Scientist: A tryptophan on one of the target's helices stands out at this site. The target is a DUF2507 domain-containing protein from Bacillaceae, possibly just one domain of it.

Its sequence is: MAKKKQWIDTIEELNMEVSAYSNHLLRHVLLPELLGEDEESILYWAGKSVARKLKTEQLDDLSLFFEKANWGTLSLLKEKRTEKHYELVAPLMIHERPVTLECGFLAQWTEQQTQYVTEATYEVKKKKPLTCRIIVRWDNSDPIYKD

The starting design, a 92-residue minibinder, is: NRKVIKRLLRNIMILFLFGGAPEEAREVMRKIENGEVDEEGLRSALRMFVSLNPDDADQFLEHMKRIVRESGGSDELLEIIDEVEREFEESQ

This is the structural model for those sequences.
Amino acid sequence: MAKKKQWIDTIEELNMEVSAYSNHLLRHVLLPELLGEDEESILYWAGKSVARKLKTEQLDDLSLFFEKANWGTLSLLKEKRTEKHYELVAPLMIHERPVTLECGFLAQWTEQQTQYVTEATYEVKKKKPLTCRIIVRWDNSDPIYKD
Amino acid sequence: NRKVIKRLLRNIMILFLFGGAPEEAREVMRKIENGEVDEEGLRSALRMFVSLNPDDADQFLEHMKRIVRESGGSDELLEIIDEVEREFEESQ
């Protein structure tokens, strides 16, 4: 599977690993405390921001990005004219924590590919390991604004 | 309604930070700190966000409406958001 992932290549240049405990502290302890009661909805917007800041429209291997980000294993289940269905298996998501960060990322990435305003939602399929179906939808009548 | 407006302003501030607009986020923070947690402060922040983020405007405004509904906010707050939406649509 293609090796051309410019920002992933930059991460690989760091040649470092972090512990699952480090991920737990940031994702499951600190971030919820900082974001408070609106964490689920705010994380969606944070995911859109990640997709924009990392210039992920150049990304050839979305699944590899998910693995490197510790978001889990992403698989495309279905592709339809105006929607895509993914399965996300996320073993590091303890206690059914929201995956709206991943949804927002996928929505923005897909919006950049299709040039239509895109939204993503998810539903939980299994709890151990956390397994979600993420549904990414756009509407061909709703193009993004051009400056 | 002051509590709901503050929640909305906090969300807008955080969204500006994620969008790489720290000066705009600081402007919203100053409104909260200076007690400008009112309808005009909300309108100003909403207008600023949609002006700078037109591709996100519809989803952003729907997100704001969801917060109002979940918080038991008044119809007046929903109308403010609708007003900003109409203004944005006319400006395209």
């Amino acid at each position: 599977m293609a090796k051309k992932k410019q920002w992933i290549d930059t991460i690989e240049e760091l040649n470092m690993e972090v512990s699952a405990y480090s991920n737990h502290l940031l994702r499951h302890v600190l971030l919820p405390e900082l974001l408070g009661e609106d964490e689920e909805s705010i994380l969606y917007w944070a995911g859109k921001s990640v997709a924009r800041k990392l210039k992920t429209e150049q990304l050839d291997d979305l699944s590899l990005f998910f693995e490197k980000a510790n978001w889990g294993t992403l698989s495309l289940l279905k592709e339809k004219r105006t929607e895509k269905h993914y399965e996300l298996v996320a073993p590091l998501m303890i206690h059914e924590r929201p995956v709206t960060l991943e949804c927002g990322f996928l929505a923005q990435w897909t919006e950049q590919q299709t040039q239509y305003v895109t939204e993503a939602t998810y539903e939980v399929k299994k709890k151990k390991p956390l397994t979600c179906r993420i549904i990414v939808r756009w509407d061909n009548s709703d193009p993004i604004y051009k400056d | 309604n002051r509590k709901v407006i503050k929640r909305l302003l906090r969300n807008i501030m955080i969204l500006f930070l994620f969008g790489g607009a720290p000066e705009e986020a600081r402007e919203v923070m100053r409104k909260i700190e200076n007690g400008e947690v009112d309808e005009e402060g909300l309108r100003s922040a909403l207008r600023m966000f949609v002006s700078l983020n037109p591709d996100d405007a519809d989803q952003f405004l729907e997100h704001m409406k969801r917060i109002v509904r979940e918080s038991g906010g008044s119809d007046e707050l929903l109308e403010i958001i609708d007003e900003v939406e109409r203004e944005f649509e006319e400006s395209q």

What surrounds that tryptophan, W45?

Colleague: The target has acidic E37 and D38 on one side, basic K48 and R52 on the other, and a nearby loop carrying I144 and Y145. The binder meets them mainly with helices 1 and 4. All structures here are computer models, and binding effects are predicted from them rather than measured.

Scientist: Binder D56, in helix 4, lies against target W45 and forms salt bridges with K48 and R52, though acidic E111 is close. Suppose the first step makes the replacement D56A. Would that give a poorer binder?

Colleague: Yes, a poorer one is predicted. The variant has no reliable pose, so its contacts are unknown, but alanine cannot form those salt bridges, which probably matter more than the repulsion. The starting sequence remains the working design.

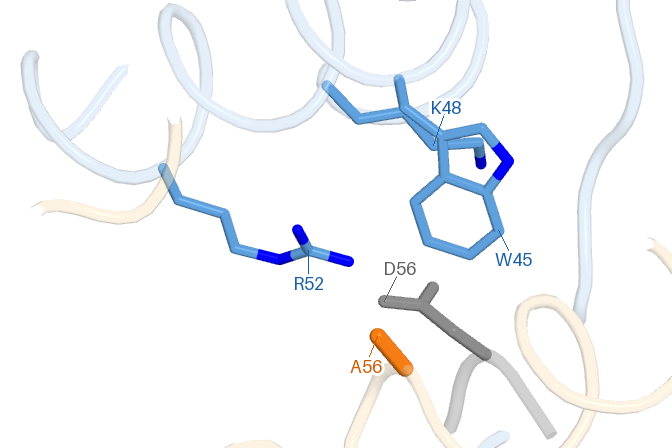
Binder replacement D56A with target W45, K48 and R52, showing the old side chain in gray, the new one in orange and target residues in blue. The close-ups each come from a single predicted structure, whose polar contacts are dashed; a bond that most other predictions lack is treated as absent in the text.

Scientist: Binder G19, in helix 1, makes no consistent contact with the target. Is G19A likely to strengthen binding?

Colleague: Yes, likely, and it enters the working design. The alanine only grazes target R52, but binder F18 gains packing against W45 and S49, and binder H63 a hydrogen bond to W45. Alanine favors a helix more than glycine does, so it may steady its neighbor.

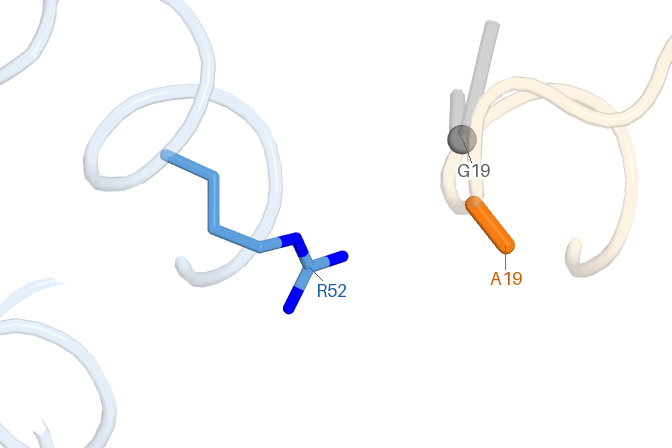
Binder replacement G19A with target R52.

Scientist: Binder D55, in helix 4, rests on target I144 and Y145, hydrogen-bonds to the Y145 backbone and sits near E111. What happens to binding with D55N?

Colleague: Predicted binding increases greatly, so we keep it. Asparagine preserves the packing and the hydrogen bond without placing a negative charge beside E111, which probably explains the gain. Binder Q59 also picks up a hydrogen bond to target K48, and binder Q92 packs against Y145.

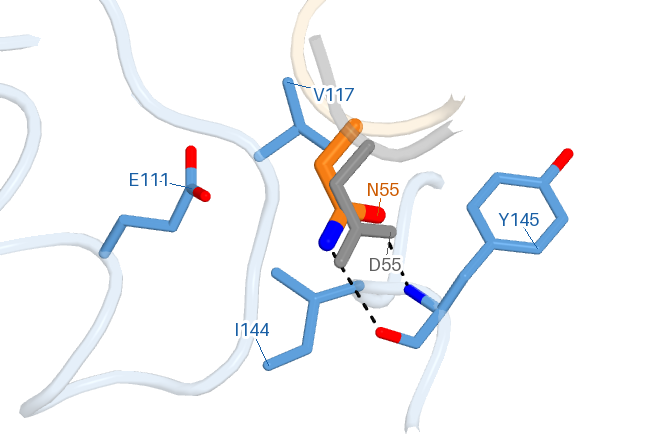
Binder replacement D55N with target E111, V117, I144 and Y145.

Scientist: Binder R7, in helix 1, forms salt bridges with target E37 and D38. The binder's terminal Q92 touches and hydrogen-bonds to Y145. Suppose R7N and Q92L were both present. Would binding suffer?

Colleague: Yes, heavily, by prediction, and neither is kept. N7 has just a hydrogen bond to D38, while L92 touches Y145 without one. The lost salt bridges are a plausible cause, but this step cannot separate the two replacements.

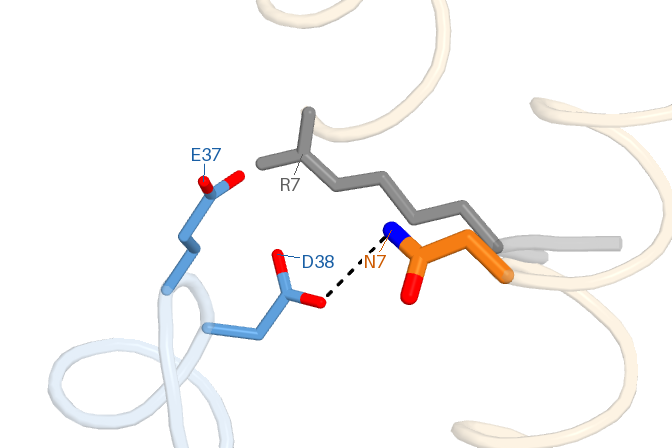
Binder replacement R7N with target E37 and D38.

Scientist: In binder helix 4, F60 packs against target W45 and I67 just brushes D38. Are F60Y and I67V together likely to strengthen binding?

Colleague: No, they probably weaken it greatly, so the working design stands. Y60 still meets W45, but V67 has no stable contact. Binder F18 loses W45 and binder Q59 its bond to K48, although H63 gains one to target S41. The packing around the tryptophan seems disturbed.

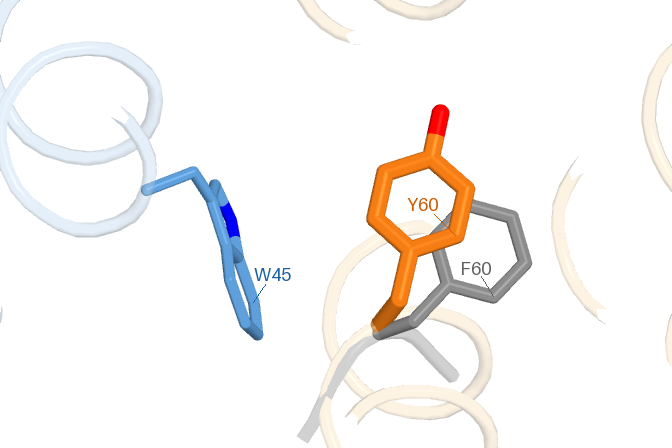
Binder replacement F60Y with target W45.

Scientist: And if F60Y comes alone, changing only that ring against target W45, what happens to binding?

Colleague: It falls steeply in the prediction, so this replacement is enough to do harm, and it is dropped. Here Y60 has no lasting target contact. Binder Q59 loses its packing on W45 and its bond to K48, and binder H63 bonds to S41 instead of W45. A few contacts appear elsewhere, but both tyrosine variants suggest that the added hydroxyl fits poorly here.

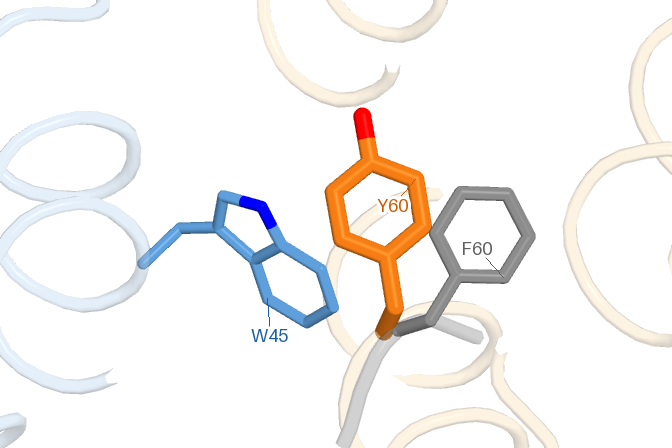
Binder replacement F60Y on its own, with target W45.

Scientist: Binder N11, in helix 1, touches and hydrogen-bonds to target D38. Suppose it became histidine, N11H. Would the binder be poorer?

Colleague: Yes, a much poorer one is expected, so N11 stays. Histidine touches D38, S41 and I42, but hydrogen-bonds to S41 instead of D38. Binder H63 rearranges its contacts, and Q59 loses its bond to target K48. The larger ring may displace a well-matched polar network, despite touching more of the target.

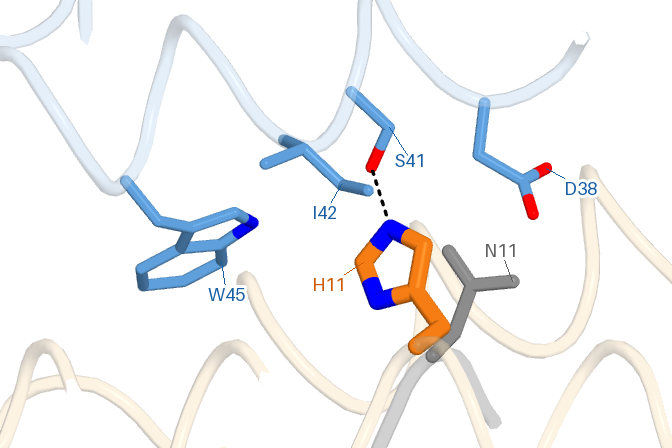
Binder replacement N11H with target D38, S41, I42 and W45.

Scientist: Binder Q59, in helix 4, packs against target W45 and E119 and hydrogen-bonds to Y44, K48 and the T118 backbone. Is Q59M likely to strengthen binding when paired with N11K, at the asparagine facing D38?

Colleague: No, the pair probably weakens it severely and is set aside. No dependable pose emerges, so any explanation is tentative. Methionine lacks glutamine's hydrogen-bonding amide, and lysine may be too long for position 11, even with an acid nearby. Either could be responsible.

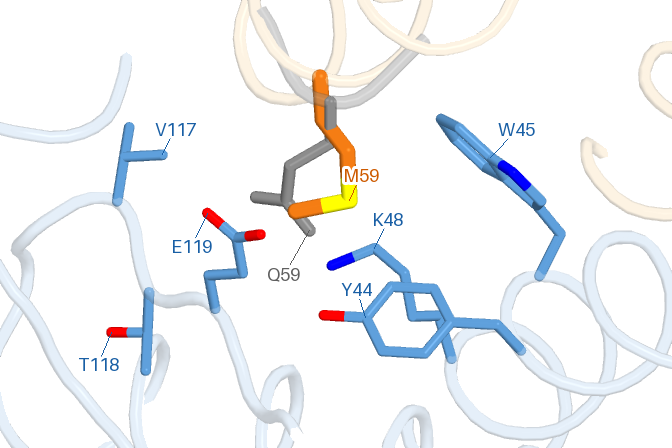
Binder replacement Q59M with target Y44, W45, K48, V117, T118 and E119.

Scientist: Back to binder D56, which lies on target W45 and pairs with K48 and R52. What happens to binding with D56S?

Colleague: Computed binding decreases sharply, and the aspartate stays. Serine still touches W45 but makes neither salt bridge, and a new bond from the binder's F18 backbone to R52 does not compensate. Along with the alanine result, this suggests that the position needs its negative charge.

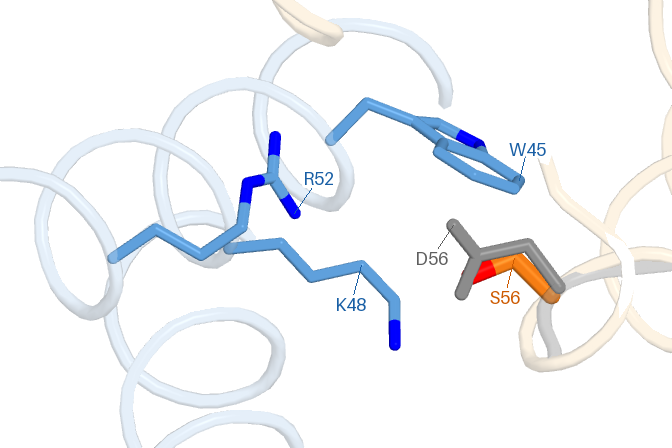
Binder replacement D56S with target W45, K48 and R52.

Scientist: Suppose R7E and D56F came together, where binder R7 pairs with target E37 and D38, and binder D56 with K48 and R52. Would that be a poorer binder?

Colleague: Yes, far poorer by prediction, so both are discarded. There is no trustworthy pose to read. Glutamate would presumably face two acids, and phenylalanine would leave two bases without their partner, but the blame cannot be divided.

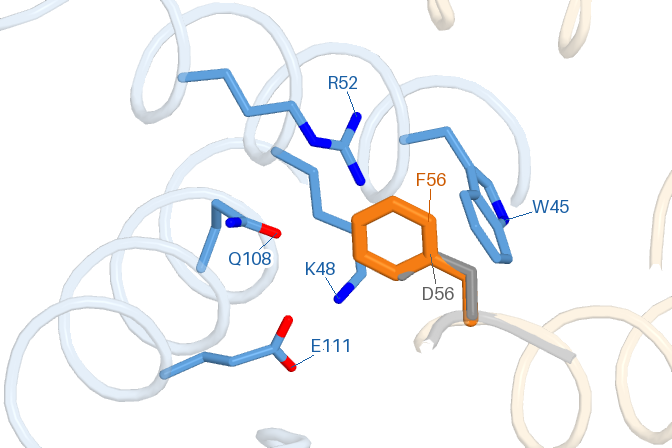
Binder replacement D56F, laid onto the earlier design's pose, with target W45, K48, R52, Q108 and E111.

Scientist: Is Q92S likely to strengthen binding, given that the binder's terminal glutamine rests on target Y145 and hydrogen-bonds to it?

Colleague: No, it is probably neutral, and the working design keeps Q92. Serine hardly reaches Y145, so that contact seems to contribute little, perhaps because a chain end is mobile. This also hints that R7N caused the earlier pair's drop, though leucine at 92 is untested alone.

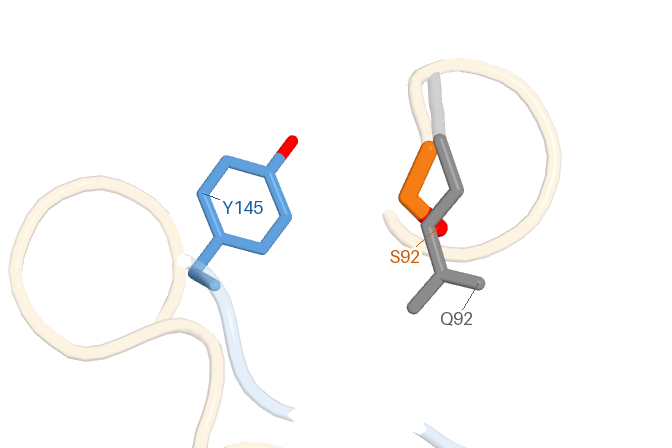
Binder replacement Q92S with target Y145.

Scientist: Binder N55 contacts target I144 and Y145, while binder Q59 touches W45 and E119 and bonds to Y44, K48 and T118. What happens to binding with N55I and Q59I?

Colleague: It is predicted to decrease greatly, and neither carries forward. I55 still touches I144, and I59 still touches W45 and E119, but their hydrogen bonds are gone. Binder P54 and Q92 also lose Y145. Nonpolar packing apparently cannot stand in for the amides, though their separate shares are unknown.

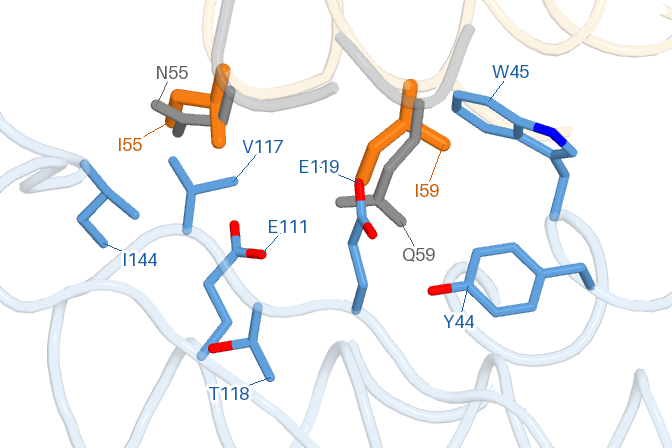
Binder replacements Q59I and N55I with target Y44, W45, E111, V117, T118, E119 and I144.

Scientist: In binder helix 1, L15 touches target W45. F18 covers I42, W45, A46 and S49, with a backbone hydrogen bond to S49. Suppose L15I and F18L were present. Would the binder become poorer?

Colleague: No, a better one is predicted, and both join the working design. I15 retains W45, and L18 keeps everything except I42. Binder R10 trades a bond to the target's L35 backbone for a salt bridge with D38. The helix may seat more comfortably with these aliphatic side chains, but neither can take the credit alone.

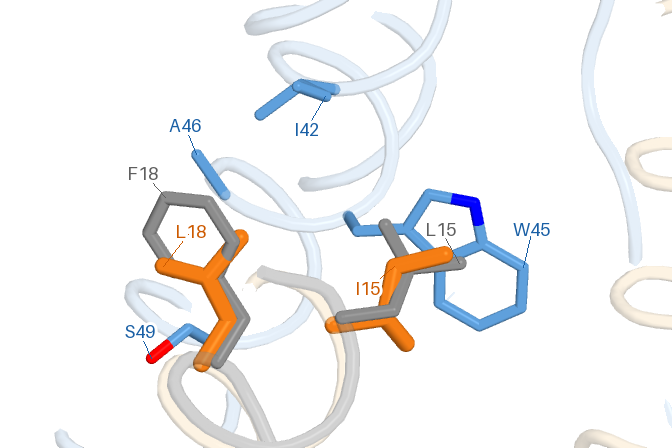
Binder replacements F18L and L15I with target I42, W45, A46 and S49.

Scientist: Binder V4, early in helix 1, has no regular contact with the target. Is V4L likely to strengthen binding?

Colleague: No, it probably makes little difference, so valine stays. Leucine finds no steady partner either, which fits a position outside the interface.

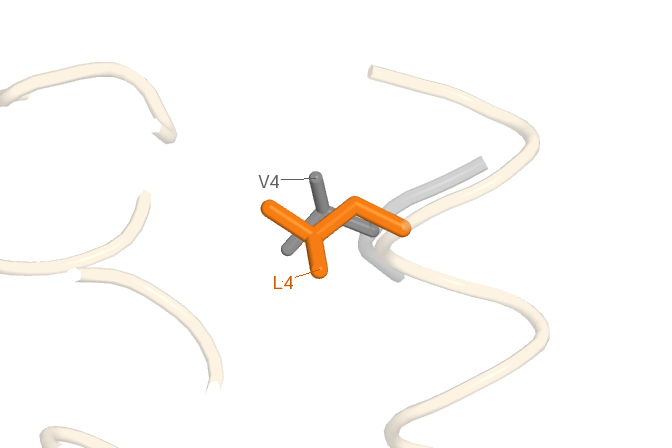
Binder replacement V4L, with no target residue close enough to draw.

Scientist: Binder R7 now packs against target E37 and forms salt bridges with E37 and D38. What happens to binding with R7Q?

Colleague: Modelled binding decreases, so arginine is retained. Glutamine hydrogen-bonds to both acids but offers no charge. This isolated replacement suggests that positive charge matters here, consistent with the pairs containing R7N and R7E.

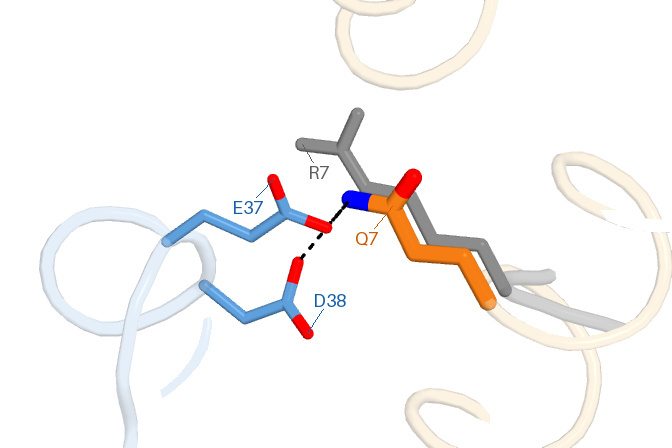
Binder replacement R7Q with target E37 and D38.

Scientist: Binder M64, in helix 4, has no sustained target contact. Suppose M64F were present. Would we have a poorer binder?

Colleague: Yes, a much poorer one is predicted, and it is not adopted. F64 makes no steady contact either, yet binder L18 loses its packing on target S49, Q59 its bond to K48, and H63 its bond to W45. The effect looks indirect: the rigid ring may disrupt the binder's own packing and shift its interface residues.

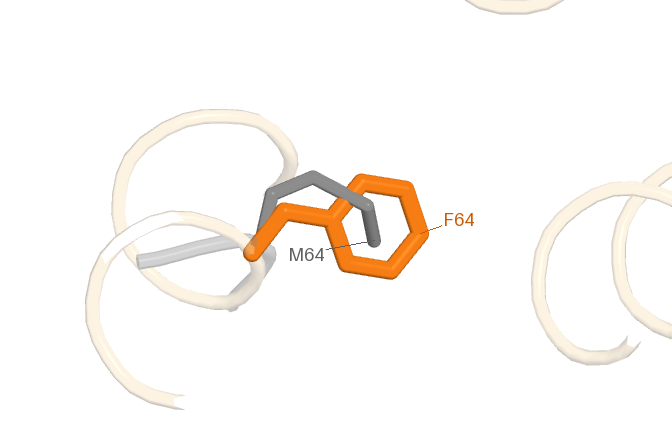
Binder replacement M64F, with no target residue close enough to draw.

Scientist: Which design comes out best overall?

Colleague: The one carrying L15I, F18L, G19A and D55N. Its modelled interface is confident, and it is predicted to bind far better than the start.

Its sequence is: NRKVIKRLLRNIMIIFLLAGAPEEAREVMRKIENGEVDEEGLRSALRMFVSLNPNDADQFLEHMKRIVRESGGSDELLEIIDEVEREFEESQ

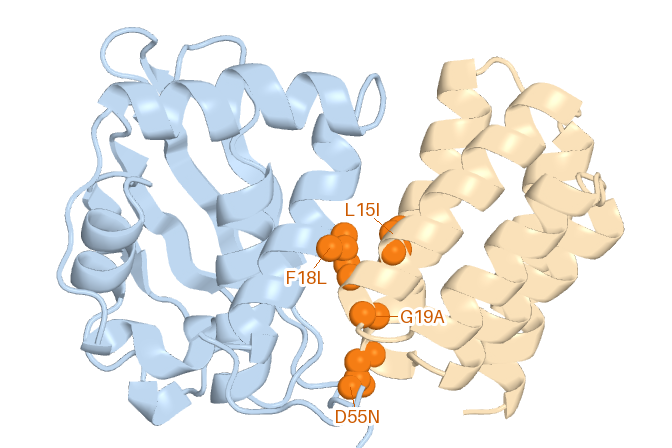
The whole final complex, with the target pale blue, the binder pale orange and side chains that differ from the start as orange spheres.

Scientist: So what does this target want from a binder?

Colleague: The predictions favor nonpolar cover for target I42 and W45, supplied by binder I14, I15, L18 and F60, with alanine at 19 apparently supporting the helix. On either side they favor complementary charge: binder R7, joined by R10, at the E37 and D38 patch, and binder D56 against K48 and R52.

They also favor neutral amides on the binder: N11 for target D38, N55 for the Y145 backbone, and Q59 for Y44, K48 and T118, although the evidence at 59 comes only from paired replacements. Binder positions 4 and 92 tolerate the single changes tried.

The predictions argue against an acid at binder position 55, losing the charge at 7 or 56, making 55 and 59 both nonpolar, and putting histidine at 11, tyrosine at 60 or phenylalanine at 64.